Fitting a minibinder to a Janthinobacterium DUF3349 protein

The chemical problem at this site is how to bury a surface that is largely polar. The target, a DUF3349 domain-containing protein from Janthinobacterium, presents carboxylates, basic side chains and exposed backbone among a few aromatic rings, and a binder has to make up for the water it displaces from them. Every structure and outcome described here is a computer prediction, not a measurement.

The target sequence is MRLQDTLPPPLSGAARMLRSAYPGGMPDAAYFPVLALLYEHFSDRNLALLVAAVTGKDEARVGNDIHACASSKPEPAAIAAVRSLLERHGLQAVCAEDE

The 88-residue starting binder is SDEELFRKVAKFLKEKIEEFKKKGNSPEIREIVKVVKFLYRKIEFALEDDDPYFTPEILKVLAEVELKETKNEDLKKILREVIEKLSQ

Predicted starting complex, target first:
Amino acid sequence: MRLQDTLPPPLSGAARMLRSAYPGGMPDAAYFPVLALLYEHFSDRNLALLVAAVTGKDEARVGNDIHACASSKPEPAAIAAVRSLLERHGLQAVCAEDE
Amino acid sequence: SDEELFRKVAKFLKEKIEEFKKKGNSPEIREIVKVVKFLYRKIEFALEDDDPYFTPEILKVLAEVELKETKNEDLKKILREVIEKLSQ
Repeated sequence: MRLQDTLPPPLSGAARMLRSAYPGGMPDAAYFPVLALLYEHFSDRNLALLVAAVTGKDEARVGNDIHACASSKPEPAAIAAVRSLLERHGLQAVCAEDE
Repeated sequence: SDEELFRKVAKFLKEKIEEFKKKGNSPEIREIVKVVKFLYRKIEFALEDDDPYFTPEILKVLAEVELKETKNEDLKKILREVIEKLSQ
């Protein structure tokens, strides 16, 4: 059983958003910008679980990639492009977790 | 312990959020509050989720990145204190 089918409510909504935004799969070019964009909204553990579930990548590998983004951020233009796309797929609702 | 260190830094950061929110809403104040809240939120996630991926060393890296990027002297002072606390 894949973890992505049983993600808890905060993560399941984010997974739905990402799958809606990338129906054919997340392209390699979007991977690090997505990590950088979502970083402040999730714990490192939950972000790794979420992105591993959506991409099929190993969770530990995603965790290492999250740390790479923490020290060497992707280009701001690439992050902005992903933000613009995800806003059309529900990013505001996913990021409003304080409520 | 990592938990004790996180709680010490979190207490410091929360105090700075409250301190600077009282000083108004200038662009400089908004920058300080935004960055400090970001660091505080990452610590809260670590403490709530018992996150094995987020360590004091990663928090130190985040603070160092922000320190290098900002021109705000008040924010630099806060970030240097965070880095110092995480180095001791």

The binder uses its second and third helices and the loop between them. Helix 2 lies along target residues Tyr39 to Asn46, the loop covers target Asp44 and Arg45, and helix 3 runs past target His67, Ala70 and Lys73. Each variant is made from the running best and compared with it.

The first variant, Pro52Glu in the binder's loop, underperforms badly in silico. The proline only grazes target Arg45, and with glutamate there is no reliable pose to inspect. So little contact is at stake that I suspect proline's restraint on the loop backbone matters more.

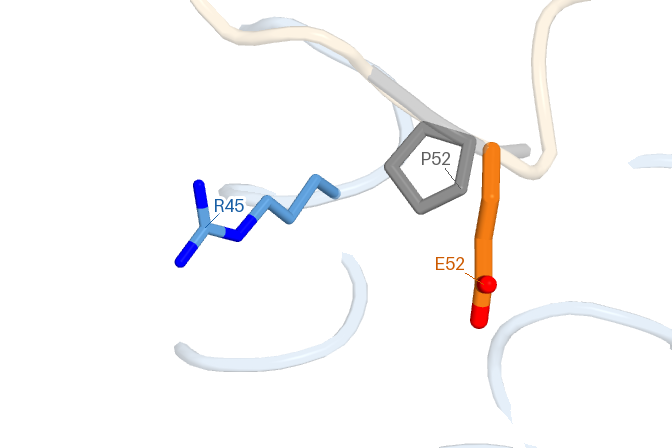
Pro52Glu laid onto the earlier design's pose near target Arg45, with the old side chain gray, the new one orange and target residues blue. Dashes in these pictures mark polar contacts in a single prediction; only those that persist from model to model count as bonds in the text.

Arg41His, on helix 2, is inferior by the score. The arginine hydrogen-bonds to the backbone of target Glu40 and forms a salt bridge with target Asp98, whereas the variant cannot be placed with confidence. Histidine is shorter and mostly neutral, so it probably serves this acidic patch poorly.

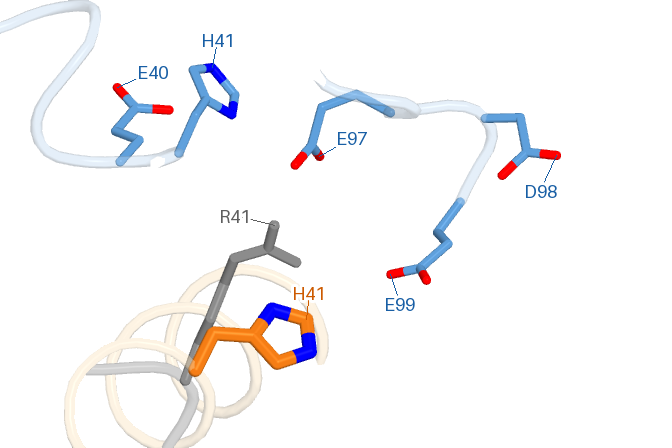
Arg41His with target Glu40, His41 and Asp98.

With Tyr53Trp in the loop, the score is essentially unchanged. The tyrosine rests on target Asp44, Arg45 and Gly63 and hydrogen-bonds to Glu59. Tryptophan gives up that bond and the Arg45 contact but packs against Ala48 and Glu59, while the backbone bond to target His67 survives. It looks like an even trade, and tyrosine stays.

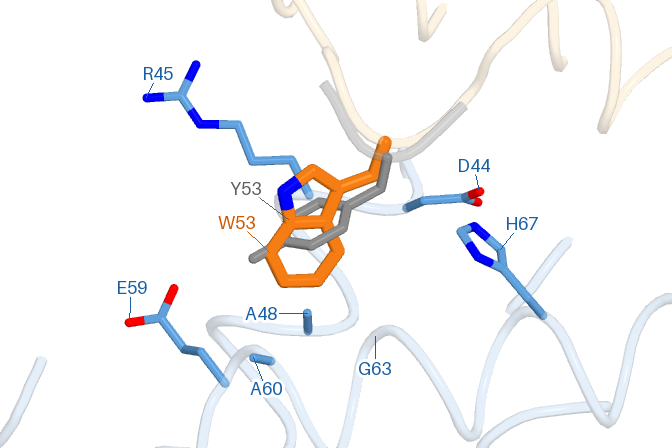
Tyr53Trp with target Asp44, Arg45, Ala48, Glu59, Gly63 and His67.

Phe45Thr and Phe54Gln together prove far inferior by the score, with no dependable pose. Binder Phe45 on helix 2 covers target His41, Phe42 and Ser43, and Phe54 in the loop lies against target Asp44. Both rings give way to smaller polar groups, plausibly burying less surface, but the pair cannot tell us which loss counts.

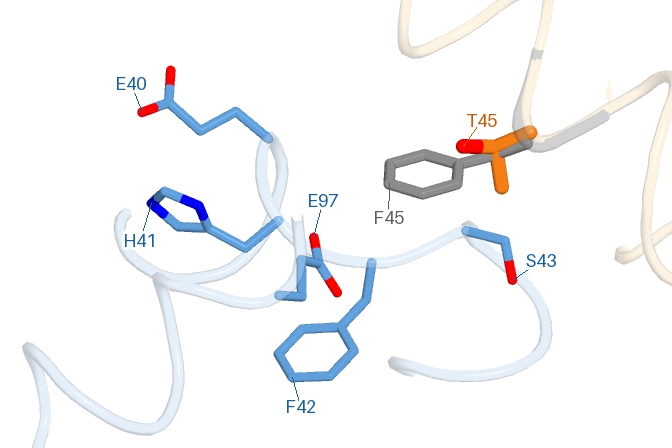
Phe45Thr laid onto the earlier design's pose near target His41, Phe42 and Ser43.

Asp50Gly outperforms the starting design in silico and becomes the running best. Neither residue at this loop position makes steady contact with the target, and neighboring binder Asp49 actually loses its hold on target Ser43 and Asn46. The contacts do not explain the gain. Glycine may ease the turn, or removing a carboxylate may lessen repulsion in an acidic loop.

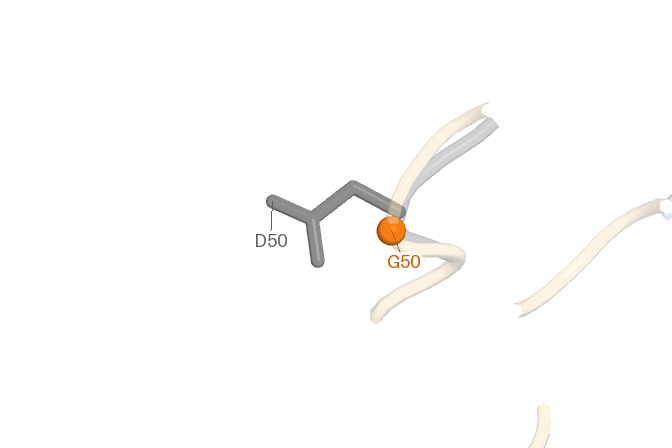
Asp50Gly, with no target residue near enough to draw.

Combining Phe45Gly with Ile58Leu gives a variant that underperforms severely in silico. Position 45 loses the entire side chain that covered target His41 to Ser43, and helix 3 changes shape where it meets target His67. No credible pose emerges. Glycine, which also destabilizes helices, is my main suspect, although the leucine is not tested alone.

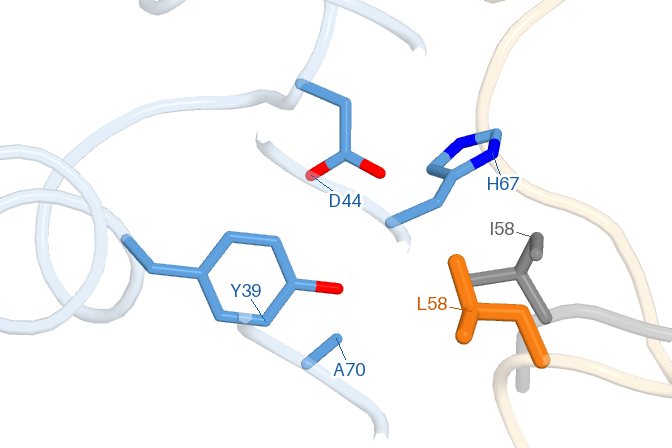
Ile58Leu with target Tyr39, Asp44, His67 and Ala70.

Phe54Tyr is far inferior by the score. It adds just a hydroxyl to the ring that packs against target Asp44, yet the complex is no longer confidently predicted. Perhaps there is no room for that group, or it is buried without a partner.

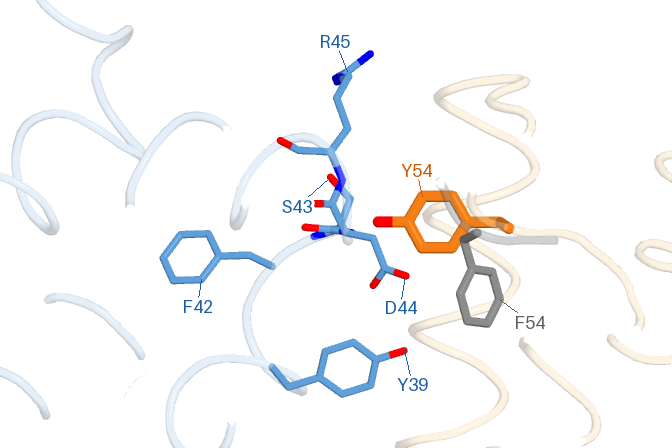
Phe54Tyr laid onto the earlier design's pose near target Tyr39, Asp44 and Arg45.

Glu48Arg, on helix 2, is superior by the score and joins Gly50 in the running best. Neither side chain touches the target consistently in these models, but binder Arg41 picks up packing and a salt bridge with target Asp98, which it lacked in the Gly50 design. Reversing the charge may make this face of the helix more hospitable to that aspartate.

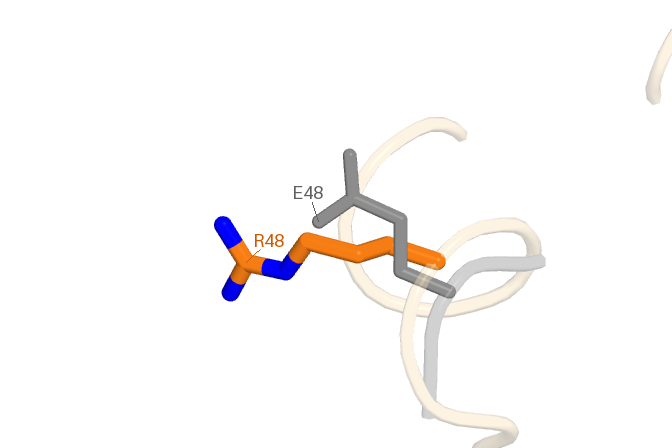
Glu48Arg, with no target residue close enough to appear.

Ile58Phe scores level with the running best. The isoleucine packs against target His67, and the larger ring keeps that contact while reaching Ala70. The added surface brings no clear benefit here, so the substitution is not retained.

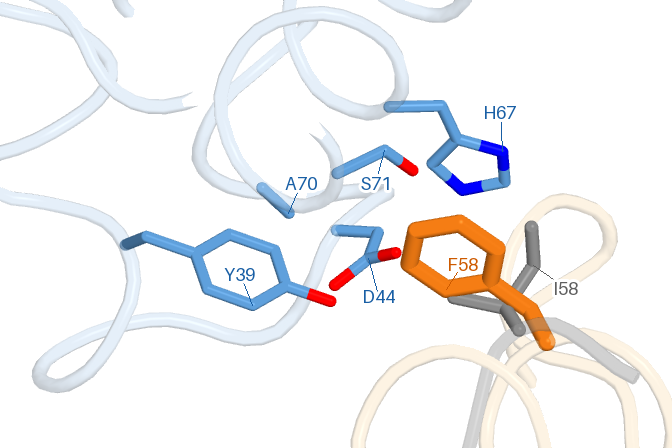
Ile58Phe with target Tyr39, His67, Ala70 and Ser71.

The score also holds steady with Phe45Leu, which is set aside. Leucine still covers target Phe42 and Ser43 but no longer His41. Elsewhere, binder Asp49 regains target Ser43, binder Arg41 bonds to the backbone of target Asp98, and binder Tyr53 slips off target Gly63. Position 45 apparently does not need an aromatic ring.

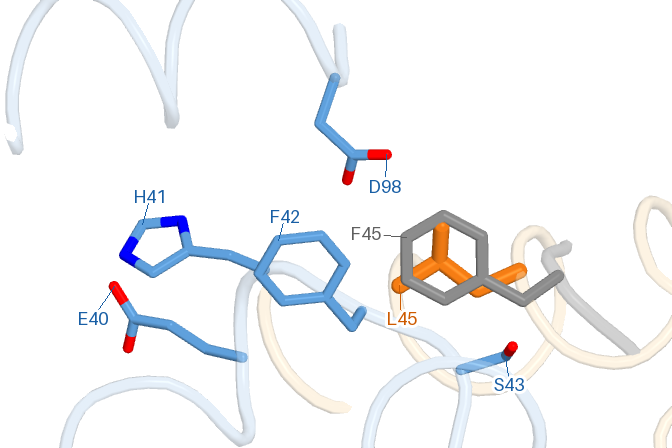
Phe45Leu with target His41, Phe42, Ser43 and Asp98.

Arg41Lys makes no real difference in silico, and arginine remains. Lysine preserves the salt bridge with target Asp98, exchanging the packing against it for a hydrogen bond to the backbone of target Glu40. Set beside the histidine result, this suggests that reach and positive charge are what count.

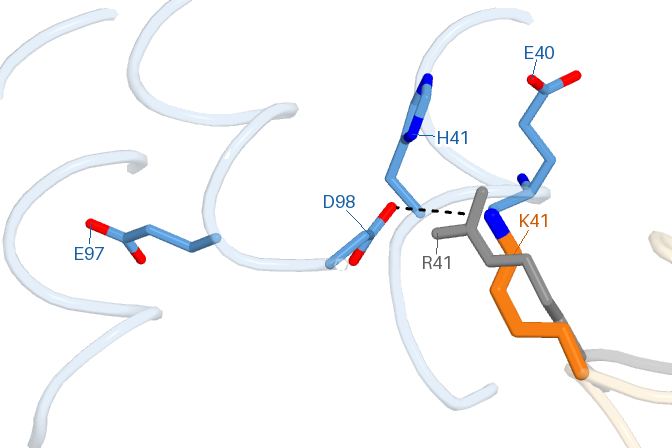
Arg41Lys with target Glu40, His41 and Asp98.

Pro52Glu, now made alongside Arg48 and Gly50, underperforms in silico. This time there is a pose: glutamate replaces the proline's packing on target Arg45 with a salt bridge, and binder Asp51 gains contact with target Ser43. The ion pair seems not to repay the loss of a rigid proline and the extra charge in an acidic loop.

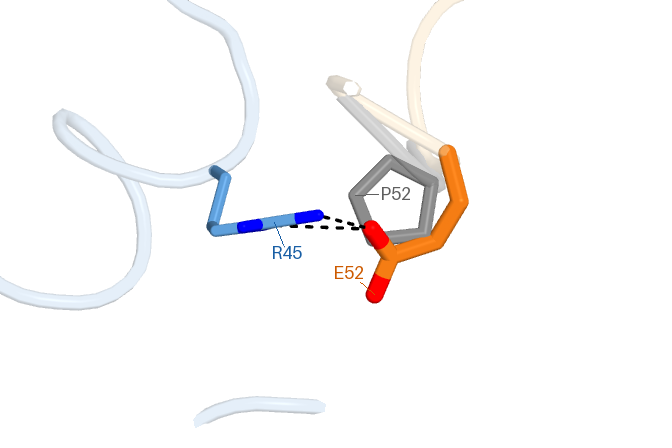
Pro52Glu beside target Arg45.

Made together, Phe45Leu and Ile58Phe outperform the running best in silico, and both are carried forward. As before, Leu45 sits on target Phe42 and Ser43, and Phe58 spans target His67 and Ala70. Binder Asp49 recovers its hydrogen bonds to both target Ser43 and Asn46, while binder Tyr53 leaves target Gly63. Each substitution was neutral alone, so the gain belongs to the pair. Less bulk on one helix and more on the other may let the binder seat better.

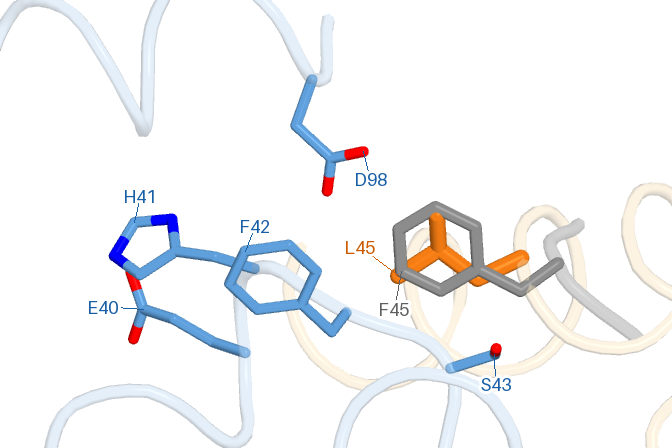
Phe45Leu in the double variant, with target His41, Phe42 and Ser43.

The double reversion Arg48Glu and Phe58Ile is inferior by a wide margin on the score. In the running best, Arg48 now bridges directly to target Asp98, and glutamate forfeits that link. Isoleucine keeps target His67 but loses Ala70, which binder Leu62 takes up. The earlier Phe45Leu variant also had Ile58 and differs from this one only in having Arg48, so the charge reversal probably accounts for much of the drop.

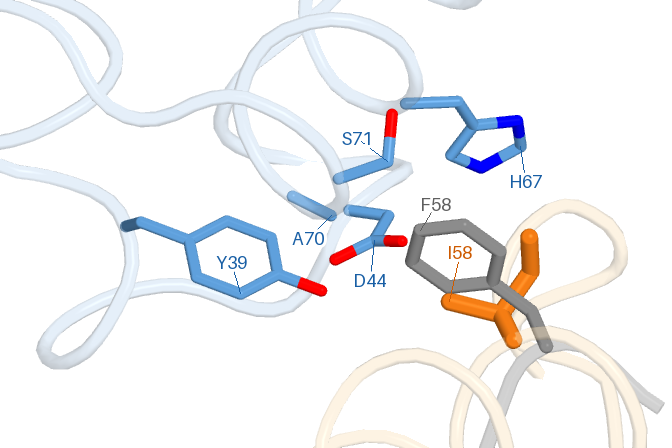
Phe58Ile with target Tyr39, His67, Ala70 and Ser71.

Tyr40Arg with Arg41Lys leaves the score about where it was, and neither is adopted. Binder position 40, on helix 2, has no lasting target contact with either side chain. Arg41 by now only brushes target Glu40 and His41, whereas lysine forms a salt bridge with Asp98. That bridge may add little when binder Arg48 already offers a partner.

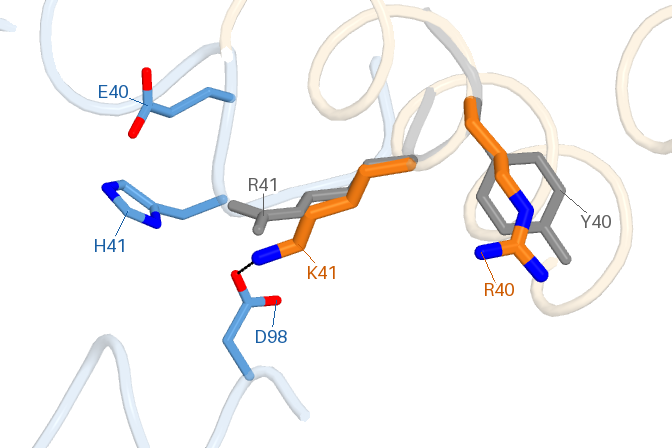
Arg41Lys and Tyr40Arg with target Glu40, His41 and Asp98.

Phe20Tyr with Arg41Lys is comparable to the running best in silico and does not replace it. Binder position 20, on helix 1, stays clear of the target with either ring. Lys41 packs and pairs with target Asp98 where arginine had only glancing contacts, again without a detectable advantage.

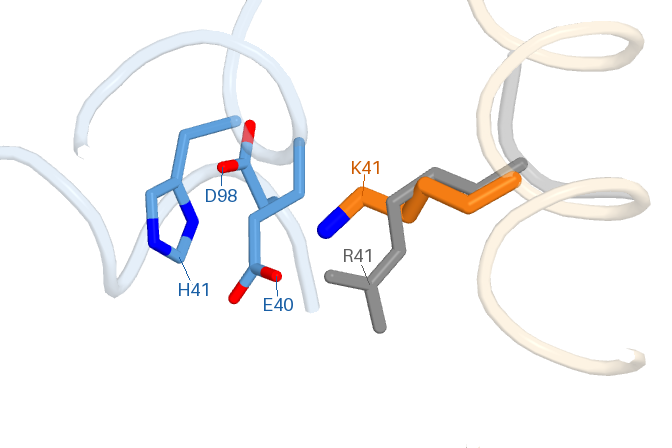
Arg41Lys with target Glu40, His41 and Asp98.

The best design overall carries Phe45Leu, Glu48Arg, Asp50Gly and Ile58Phe. It is far superior to the starting binder by the score, and its interface is predicted with confidence.

Its sequence is SDEELFRKVAKFLKEKIEEFKKKGNSPEIREIVKVVKFLYRKIELALRDGDPYFTPEFLKVLAEVELKETKNEDLKKILREVIEKLSQ

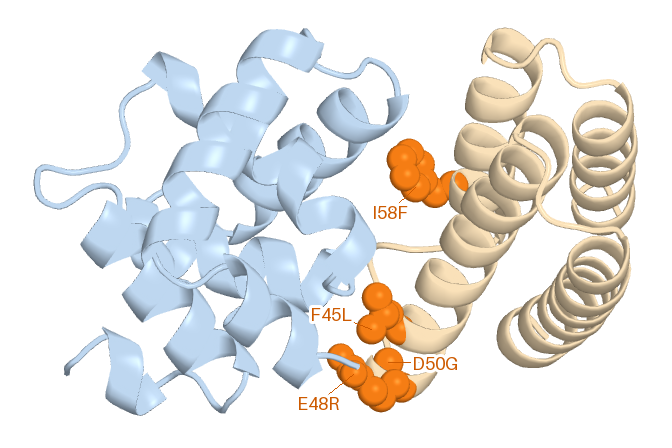
The final complex, with the target pale blue, the binder pale orange and the side chains that differ from the start as orange spheres.

For this target, the predictions favor hydrophobic packing interspersed with well-placed charges. On binder helix 2, Phe38 covers target Tyr39 and Glu40, while Lys42 bonds to the backbone of target Tyr39 and Phe42 and pairs with Asp44. Asp49 hydrogen-bonds to target Ser43 and Asn46, and Asp51 to the backbone of target Asp44 and Arg45. On helix 3, Leu62 meets target Tyr39, Val65 meets Ser71, and Glu66 pairs with Lys73. These binder positions were never varied, so their roles rest on the models alone.

Among the positions tested, the predictions favor leucine at 45 together with phenylalanine at 58, and long cations at 41 and 48 near target Asp98. The loop does best with glycine at 50, proline at 52, a large aromatic at 53 and phenylalanine at 54. Avoid histidine at 41, tyrosine at 54 and acids at 48, 50 or 52, even when one offers a salt bridge. Very small side chains at 45 are also suspect, though they were only tried alongside other substitutions.